# Swapping nanobody side chains against an HMA domain

The modelled surface covered by this binder is a patch of helix, strand and adjoining loops on an HMA domain-containing protein from Pentapetalae. The binder is a nanobody of 124 residues. All structures here are computed, as is every verdict on whether a swap helps, hurts or leaves binding alone; nothing is measured.

Target sequence, possibly one domain of the full protein: MKQKIVMEVSMNSEKCRLKAMKIALVTGVTSVAIEGADRSKVVVIGDGVDSANLAKSLRKKFCCANIETVQSLG

Starting nanobody: QVKLEESGGGSVQTGGSLRLTCAASGRTSSIKYVGWFRQAPGKEREFVSGILLELDYTGYADSVKGRFTISRDNAKNTVDLQMNSLKPEDTAIYYCAAGTRYGFGRSEEYFDYWGQGTQVTVSS

Computed backbone of the complex, before any changes:
């Protein structure tokens, strides 16, 4: 099932944003983007992605990483 | 500014191979990822493959997975697409594209710079 996952992540530098993108590129992910006016959202599009585990992986490197939305894509 | 030039296109029979090269010049240190797209006559341009340069991560469209390989040469500032087991359905103009902003995906909006394209023709 194809999904769009939006996560709010505490990222305060461009190096942090690249690191977050690397962590988010797990099996099943086809797109990752940094979005939002303050550039604090990690947006993932993928198939069969475990969103809870993805957020957990981000939390290993970032103090605050929370799932905002998980949306099934048709 | 970044300039992208594709090379390696041409004609080949079904089952053949071609290697496309994307050469980048200008402010190449700003490039964060490179992608290959293709457009067949009368169809929308579609993502083929991409590589995140700092992360050495590669991605492929399902239609080419296992047949195409994207790779980079840091010394030459080139990104190559090795295309094996070519099919008539692979016939298209192939475009190299580069992104300098935060994001990687299959959508054209992630890519800021585009080459002129190189024709690949696969005959039956």
């Amino acid at each position: 099932m194809k999904q769009k996952i939006v996560m709010e992540v505490s990222m305060n530098s461009e190096k942090c944003r690249l690191k977050a993108m690397k962590i988010a590129l797990v099996t099943g992910v086809t797109s990752v983007a940094i979005e939002g006016a303050d550039r604090s959202k990690v947006v993932v599009i993928g198939d069969g992605v475990d969103s809870a585990n993805l957020a957990k992986s981000l939390r290993k490197k970032f103090c605050c990483a929370n799932i905002e939305t998980v949306q099934s894509l048709g | 500014q970044v300039k992208l030039e594709e090379s390696g296109g041409g004609s080949v029979q079904t089952g053949g191979s071609l290697r496309l090269t994307c050469a980048a010049s200008g402010r190449t240190s700003s490039i964060k990822y490179v992608g290959w797209f293709r457009q067949a006559p009368g169809k929308e341009r579609e993502f083929v493959s991409g590589i995140l340069l700092e992360l050495d991560y590669t991605g492929y469209a399902d239609s080419v997975k296992g047949r195409f390989t994207i790779s980079r040469d840091n010394a030459k500032n080139t990104v190559d697409l090795q295309m094996n087991s070519l099919k008539p359905e692979d016939t298209a103009i192939y475009y190299c594209a580069a992104g300098t902003r935060y994001g990687f995906g299959r959508s054209e909006e992630y890519f800021d710079y585009w080459g002129q394209g190189t024709q690949v023709t696969v005959s039956s």

Residues are numbered sequentially along each chain, not by an antibody scheme. On the target, Glu14, Arg17, Leu18, Met21 and Lys22 are helical, Thr30 through Glu35 lie in a strand, and Leu25 and Arg39 sit in loops.

Each candidate carries one swap in the nanobody's CDR2 or CDR3 binding loop and is compared with the parent, the best design so far. The first parent is the starting nanobody, which has no reliably modelled position on the target.

## Tyr110 to His

Is the Tyr110 to His candidate predicted to lose affinity for the target?

Result: No, predicted affinity is about preserved, and the parent stays. This CDR3 swap trades a phenol for a smaller, more polar ring. Neither design docks convincingly, so there are no dependable contacts to compare.

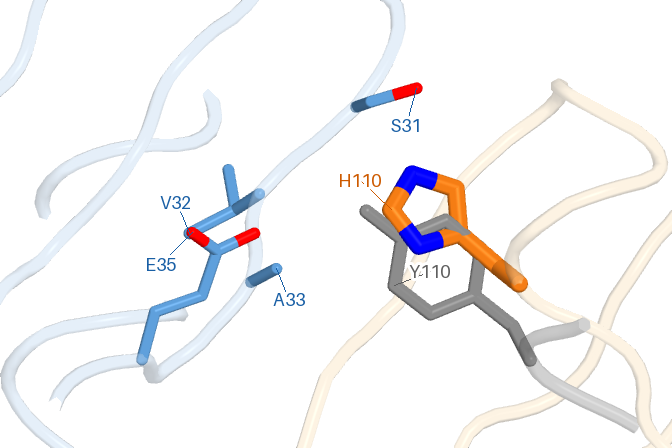
Tyr110 to His beside target Ser31, Val32, Ala33 and Glu35, with the old side chain gray, the new one orange and target residues blue. These views use one predicted model apiece and draw its polar contacts as dashes; the text follows the consensus of the predictions, so the two can differ.

## Phe104 to Ser

Does Phe104 to Ser raise, lower or preserve predicted binding?

Result: It lowers predicted binding, so the swap is dropped. Serine removes a large hydrophobic ring from CDR3. Lost nonpolar surface may be the cost, although the placement of both designs is uncertain.

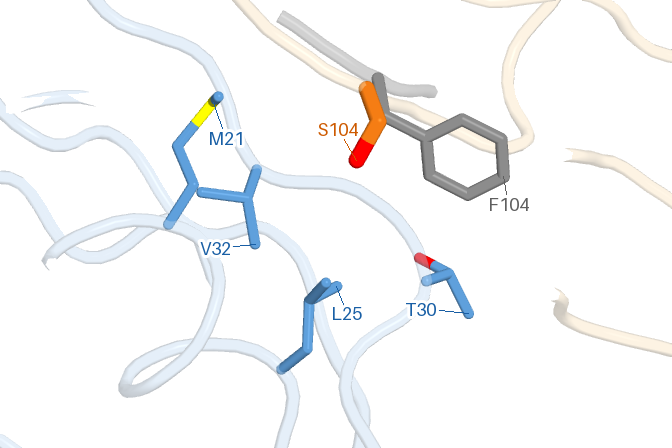
Phe104 to Ser, shown with target Met21, Leu25, Thr30 and Val32.

## Tyr102 to Lys

Is the Tyr102 to Lys candidate expected to retain less affinity than the parent?

Result: Yes, it is expected to retain less, and Tyr102 stays. A flat aromatic side chain in CDR3 becomes a flexible, positively charged one. With neither design firmly placed, no particular contact can be blamed.

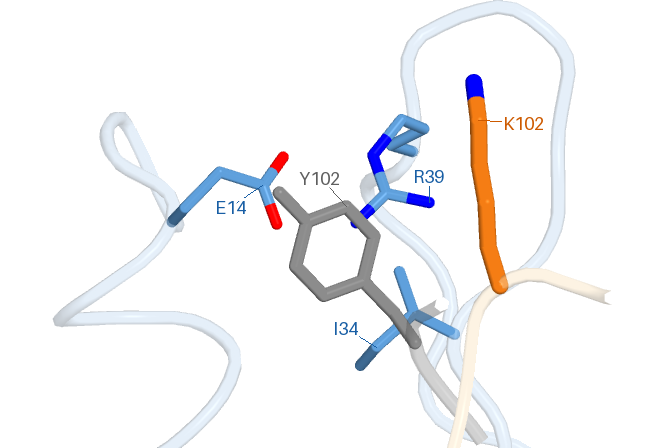
Tyr102 to Lys, shown with target Glu14, Ile34 and Arg39.

## Leu52 to Glu

How does Leu52 to Glu affect modelled recognition of the target?

Result: Modelled recognition suffers, and the parent is kept. The swap puts a negative charge at a hydrophobic CDR2 position. Burying a carboxylate is generally costly, but the docking is too uncertain to show whether that happens here.

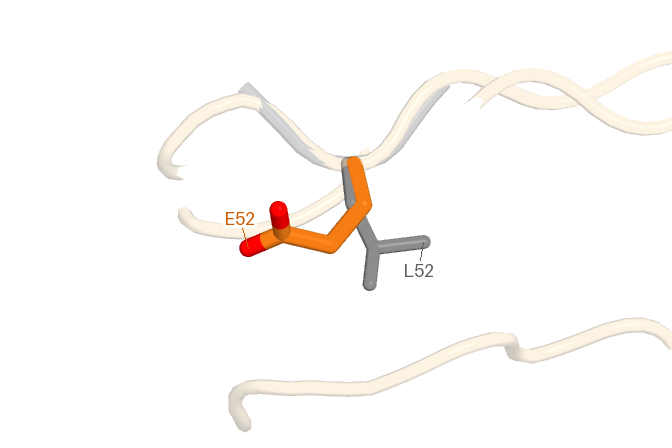
Leu52 to Glu, with the old binder laid onto the new pose and no target residue close enough to draw.

## Tyr102 to Asn

Is the Tyr102 to Asn candidate likely to gain or lose affinity?

Result: It is predicted to lose affinity and is set aside. Asparagine is short and polar, and like lysine it lacks tyrosine's broad face. That shared feature may matter, though there is still no trustworthy interface to inspect.

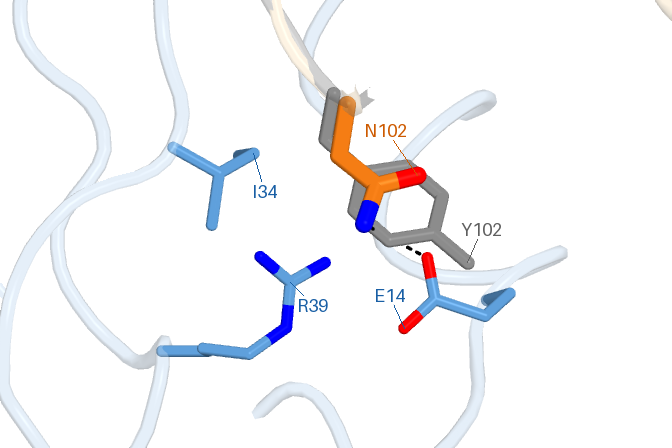
Tyr102 to Asn, shown with target Glu14, Ile34 and Arg39.

## Phe104 to Tyr

Does Phe104 to Tyr damage the modelled interface?

Result: No, predicted binding holds at about the same level, and Phe104 stays. Tyrosine keeps the ring and adds a hydroxyl. Both placements remain doubtful, but the contrast with serine suggests that a large hydrophobic ring is useful here.

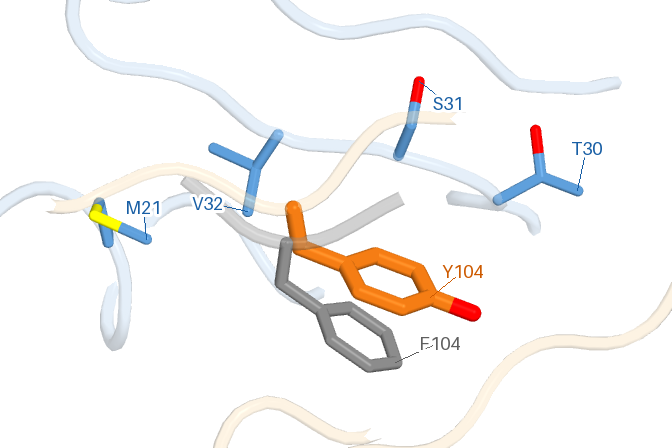
Phe104 to Tyr, shown with target Met21, Thr30, Ser31 and Val32.

## Tyr102 to Arg

Is the Tyr102 to Arg candidate predicted to lose affinity?

Result: No, predicted affinity is roughly preserved, and the parent is unchanged. Arginine is positive like lysine, so charge alone cannot explain lysine's loss. Its flat guanidinium group may partly stand in for a ring, an inference without reliable contacts behind it.

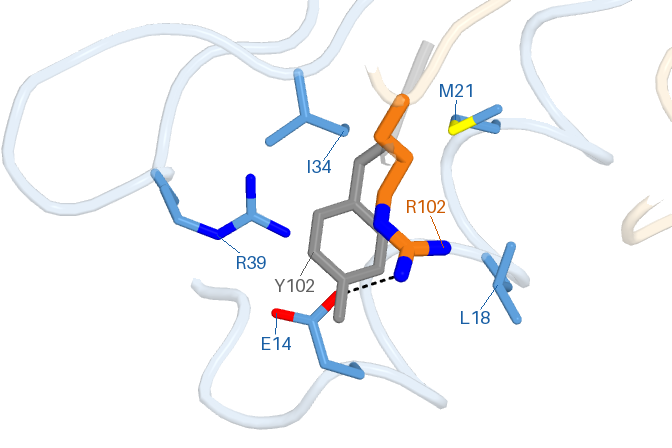
Tyr102 to Arg, shown with target Glu14, Leu18, Met21, Ile34 and Arg39.

## Leu52 to Ile

Does Leu52 to Ile raise, lower or preserve predicted binding?

Result: It approximately preserves predicted binding, so Leu52 remains. Isoleucine moves the branch while keeping the size and greasiness. Neither design settles on the target, but beside the glutamate result this suggests a preference for hydrophobic character.

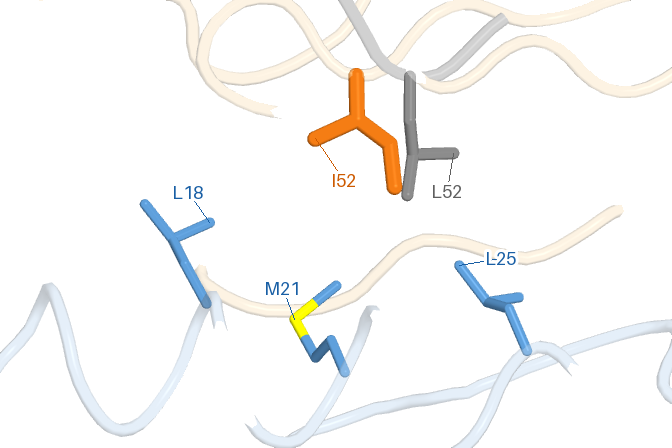
Leu52 to Ile, shown with target Leu18, Met21 and Leu25.

## Glu54 to Asp

Is the Glu54 to Asp candidate expected to retain less affinity than the parent?

Result: No, it is expected to retain about the same, and the swap is not carried forward. This CDR2 side chain shortens by one carbon and keeps its charge. The docking is unresolved before and after.

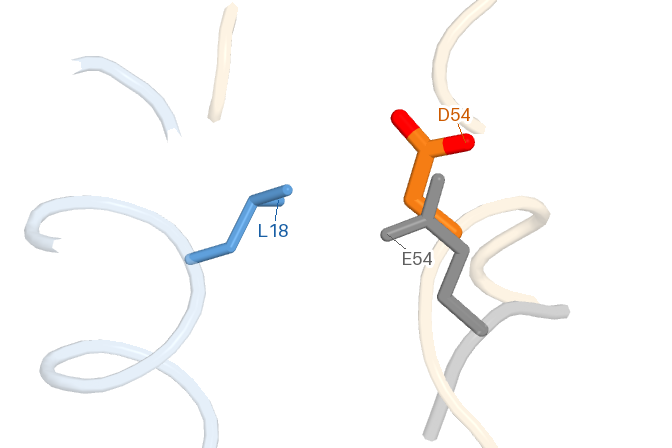
Glu54 to Asp, shown with target Leu18.

## Gly105 to Lys

How does Gly105 to Lys affect modelled recognition of the target?

Result: Modelled recognition looks essentially the same, and Gly105 stays. CDR3 gains a long, charged side chain where it had none. Since neither design is securely placed, this says little about the room available in a formed interface.

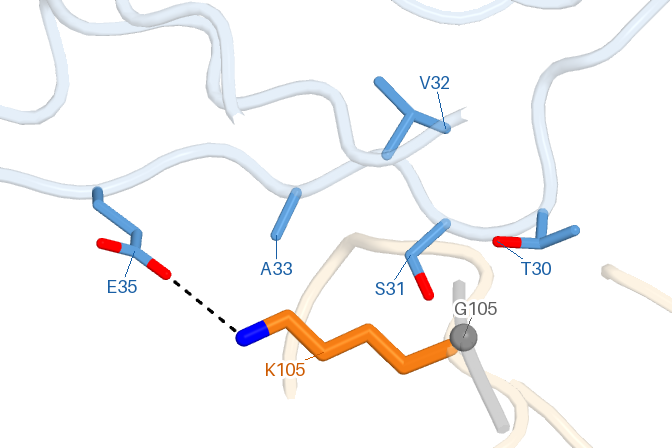
Gly105 to Lys, shown with the target strand from Thr30 to Ala33 and with Glu35.

## Gly103 to Ser

Is the Gly103 to Ser candidate likely to gain or lose affinity?

Result: It is predicted to gain affinity and becomes the parent. The glycine version has no dependable placement, whereas this one does, with Ser103 resting against target Ala33.

Next door, the binder's Tyr102 makes a backbone hydrogen bond to target Ile34, as a strand does when it pairs with another. Replacing flexible glycine may steady CDR3 in that shape, while also supplying a small packing surface.

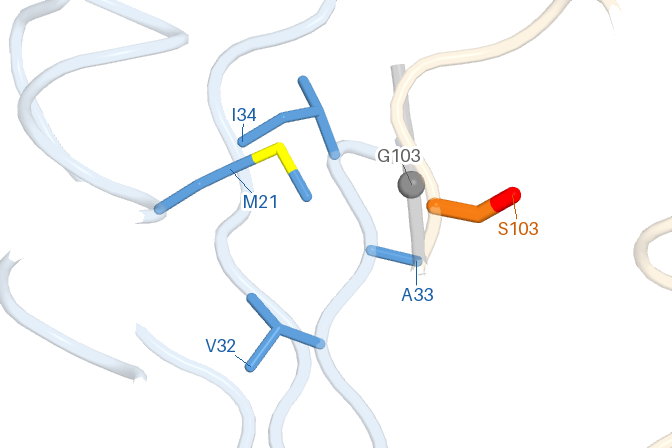
Gly103 to Ser, shown with target Met21, Val32, Ala33 and Ile34.

## Tyr102 to Trp

Does Tyr102 to Trp damage the modelled interface?

Result: Yes, predicted binding suffers, and the Ser103 parent stays. Tyr102 lies against target Glu14, Arg17, Leu18, Met21 and Ile34. Tryptophan keeps the packing with Glu14, Leu18 and Ile34 and the backbone bond to Ile34. It adds a hydrogen bond to Glu14 and reaches Arg39, but gives up Arg17 and Met21.

Elsewhere, binder Arg106 gains a backbone hydrogen bond to target Thr30, while binder Leu52 loses Met21. The bulkier ring seems to shift the fit, and the new bonds apparently fail to repay the lost packing.

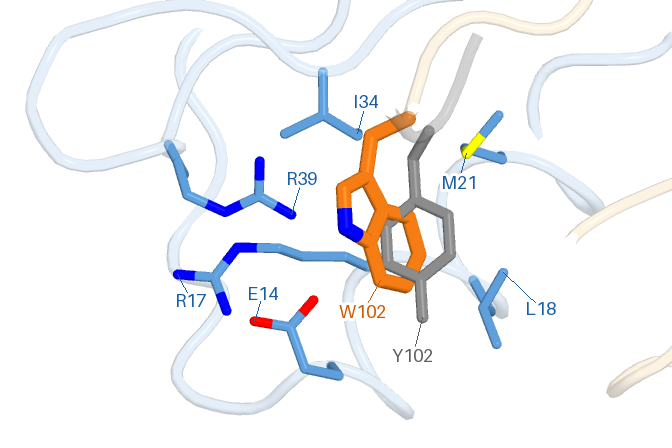
Tyr102 to Trp, shown with target Glu14, Arg17, Leu18, Met21, Ile34 and Arg39.

## Ser103 to Arg

Is the Ser103 to Arg candidate predicted to lose affinity?

Result: No, it gains predicted affinity and becomes the parent. Arginine keeps serine's contact with target Ala33 and adds a salt bridge to target Glu35. Alternate residues of a strand point the same way, so a long side chain can pass over the small alanine to meet the acid. That charge pairing probably explains the gain.

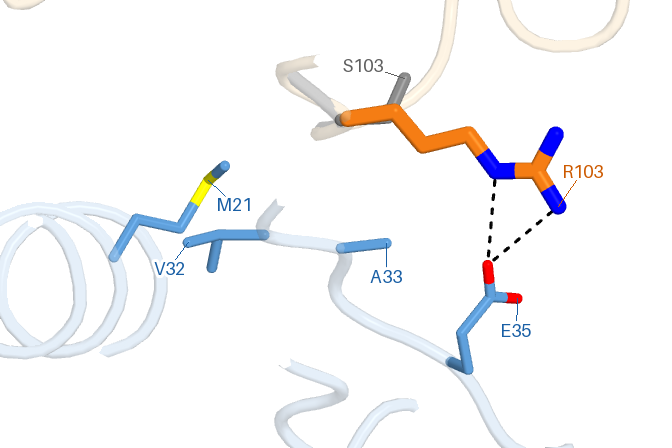
Ser103 to Arg, shown with target Met21, Val32, Ala33 and Glu35.

## Phe104 to His

Does Phe104 to His raise, lower or preserve predicted binding?

Result: It lowers predicted binding sharply, and the Arg103 parent stays. Both rings lean on target Leu25, and both residues hydrogen bond through their backbone to target Ser31 and to the backbone of Val32. The contact that disappears is elsewhere, between binder Leu52 and target Met21.

These contacts hardly explain so large a drop. Polar histidine may be a poor partner for Leu25, which would fit the earlier loss with serine and the tolerance of tyrosine.

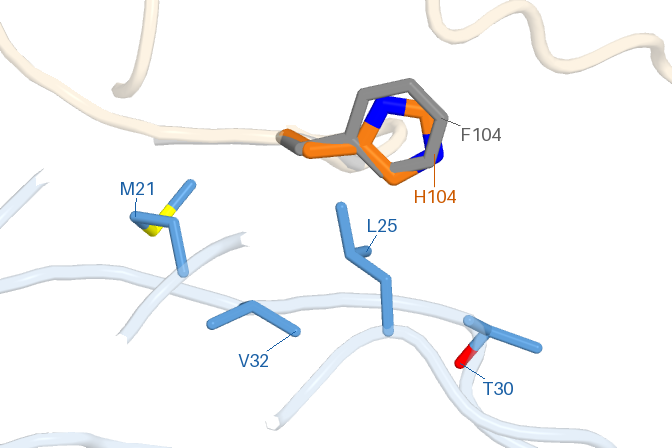
Phe104 to His, shown with target Met21, Leu25, Thr30 and Val32.

## Leu55 to Tyr

Is the Leu55 to Tyr candidate expected to retain less affinity than the parent?

Result: Yes, it is expected to retain far less, and Leu55 is kept. This CDR2 leucine nestles against target Lys22, whose hydrocarbon stem can serve as a packing surface. With tyrosine, the binder can no longer be placed reliably. The long, rigid side chain may not fit where leucine does.

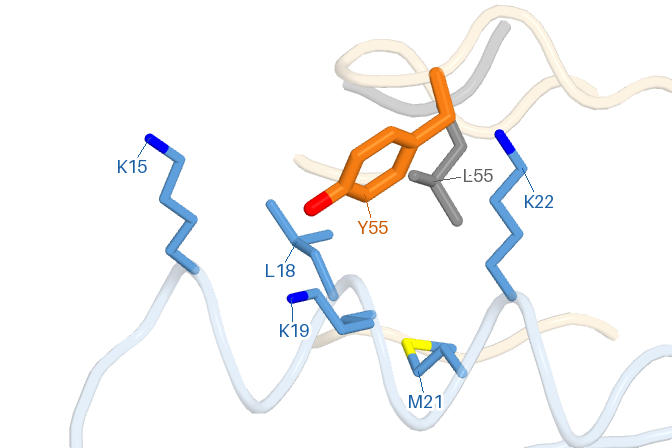
Leu55 to Tyr, with the variant laid onto the parent's pose beside target Lys15, Leu18, Lys19, Met21 and Lys22.

## Gly105 to Ser

How does Gly105 to Ser affect modelled recognition of the target?

Result: Modelled recognition suffers badly, and the parent stays. Gly105 only grazes target Thr30 and Ser31, yet with serine the docking becomes unreliable. The loop may need glycine's backbone freedom or small size in this arrangement. Lysine was neutral here, but in a parent with no settled arrangement to disturb.

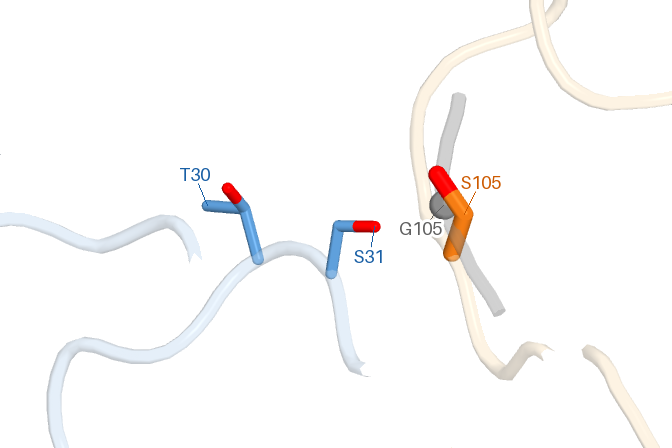
Gly105 to Ser, shown with target Thr30 and Ser31.

## Leu55 to Ile

Is the Leu55 to Ile candidate likely to gain or lose affinity?

Result: It is predicted to lose a great deal and is discarded. Leucine's packing on target Lys22 gives way to a model with no dependable interface. Isoleucine is equally large and similarly hydrophobic, but branches closer to the backbone. Taken with tyrosine, this suggests that leucine's particular shape matters.

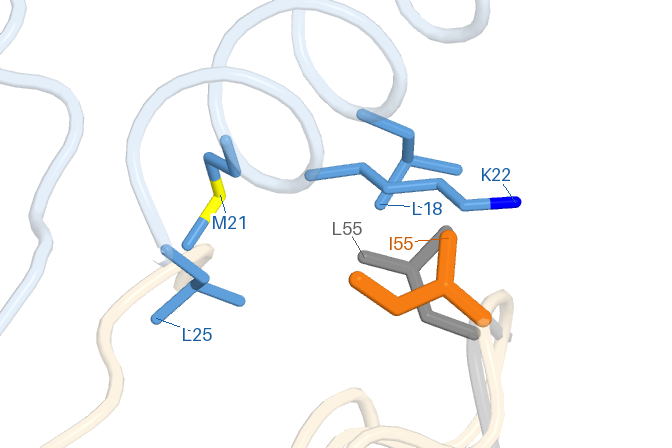
Leu55 to Ile, shown with target Leu18, Met21, Lys22 and Leu25.

## Arg106 to Pro

Does Arg106 to Pro damage the modelled interface?

Result: No, predicted binding benefits greatly, and this candidate becomes the parent. Arg106 in CDR3 has no consistent partner on the target, and proline just brushes target Thr30 and Ser31. Binder Phe104 even loses its backbone hydrogen bond to Ser31.

The contacts therefore do not account for the gain. Proline restricts the backbone and may hold CDR3 in a shape suited to the target strand.

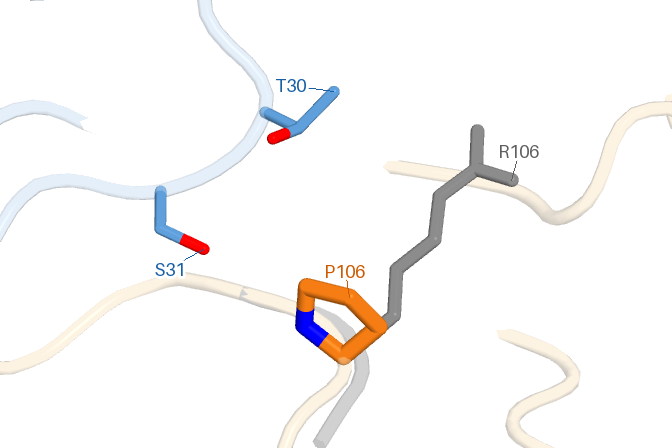
Arg106 to Pro, shown with target Thr30 and Ser31.

## The best design and what the target favors

The best design carries Gly103 to Arg, reached by way of serine, and Arg106 to Pro. It is predicted to bind far better than the start, with moderate confidence in the modelled interface.

Final nanobody: QVKLEESGGGSVQTGGSLRLTCAASGRTSSIKYVGWFRQAPGKEREFVSGILLELDYTGYADSVKGRFTISRDNAKNTVDLQMNSLKPEDTAIYYCAAGTRYRFGPSEEYFDYWGQGTQVTVSS

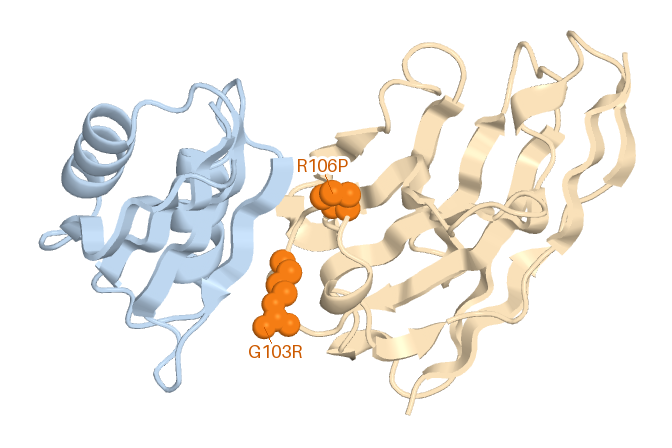
The whole final complex, with the target pale blue, the binder pale orange and the side chains that differ from the start as orange spheres.

The predictions favor a CDR3 that runs along the target strand, with binder Tyr102 and Phe104 bonded backbone to backbone with target Ile34 and Val32. Position 102 does well with tyrosine's broad face, which spans target Glu14, Arg17, Leu18, Met21 and Ile34. Position 103 favors arginine, crossing Ala33 to reach Glu35, and position 104 a large hydrophobic ring against Leu25. Glycine at 105 followed by proline at 106 is preferred, probably for loop shape. Binder Tyr110 adds packing on target Ser31.

In CDR2, the predictions favor a hydrophobic residue at 52 against target Met21, and leucine at 55 against Lys22. Binder Glu54 and Tyr57 also touch target Leu18 and Leu25, respectively, though their requirements are little explored or untested.

The swaps to avoid, on these predictions, are glutamate at 52, tyrosine or isoleucine at 55, lysine, asparagine or tryptophan at 102, serine or histidine at 104, and serine at 105. Neutral swaps made before the binder had a settled position need retesting before they are assumed to suit this interface.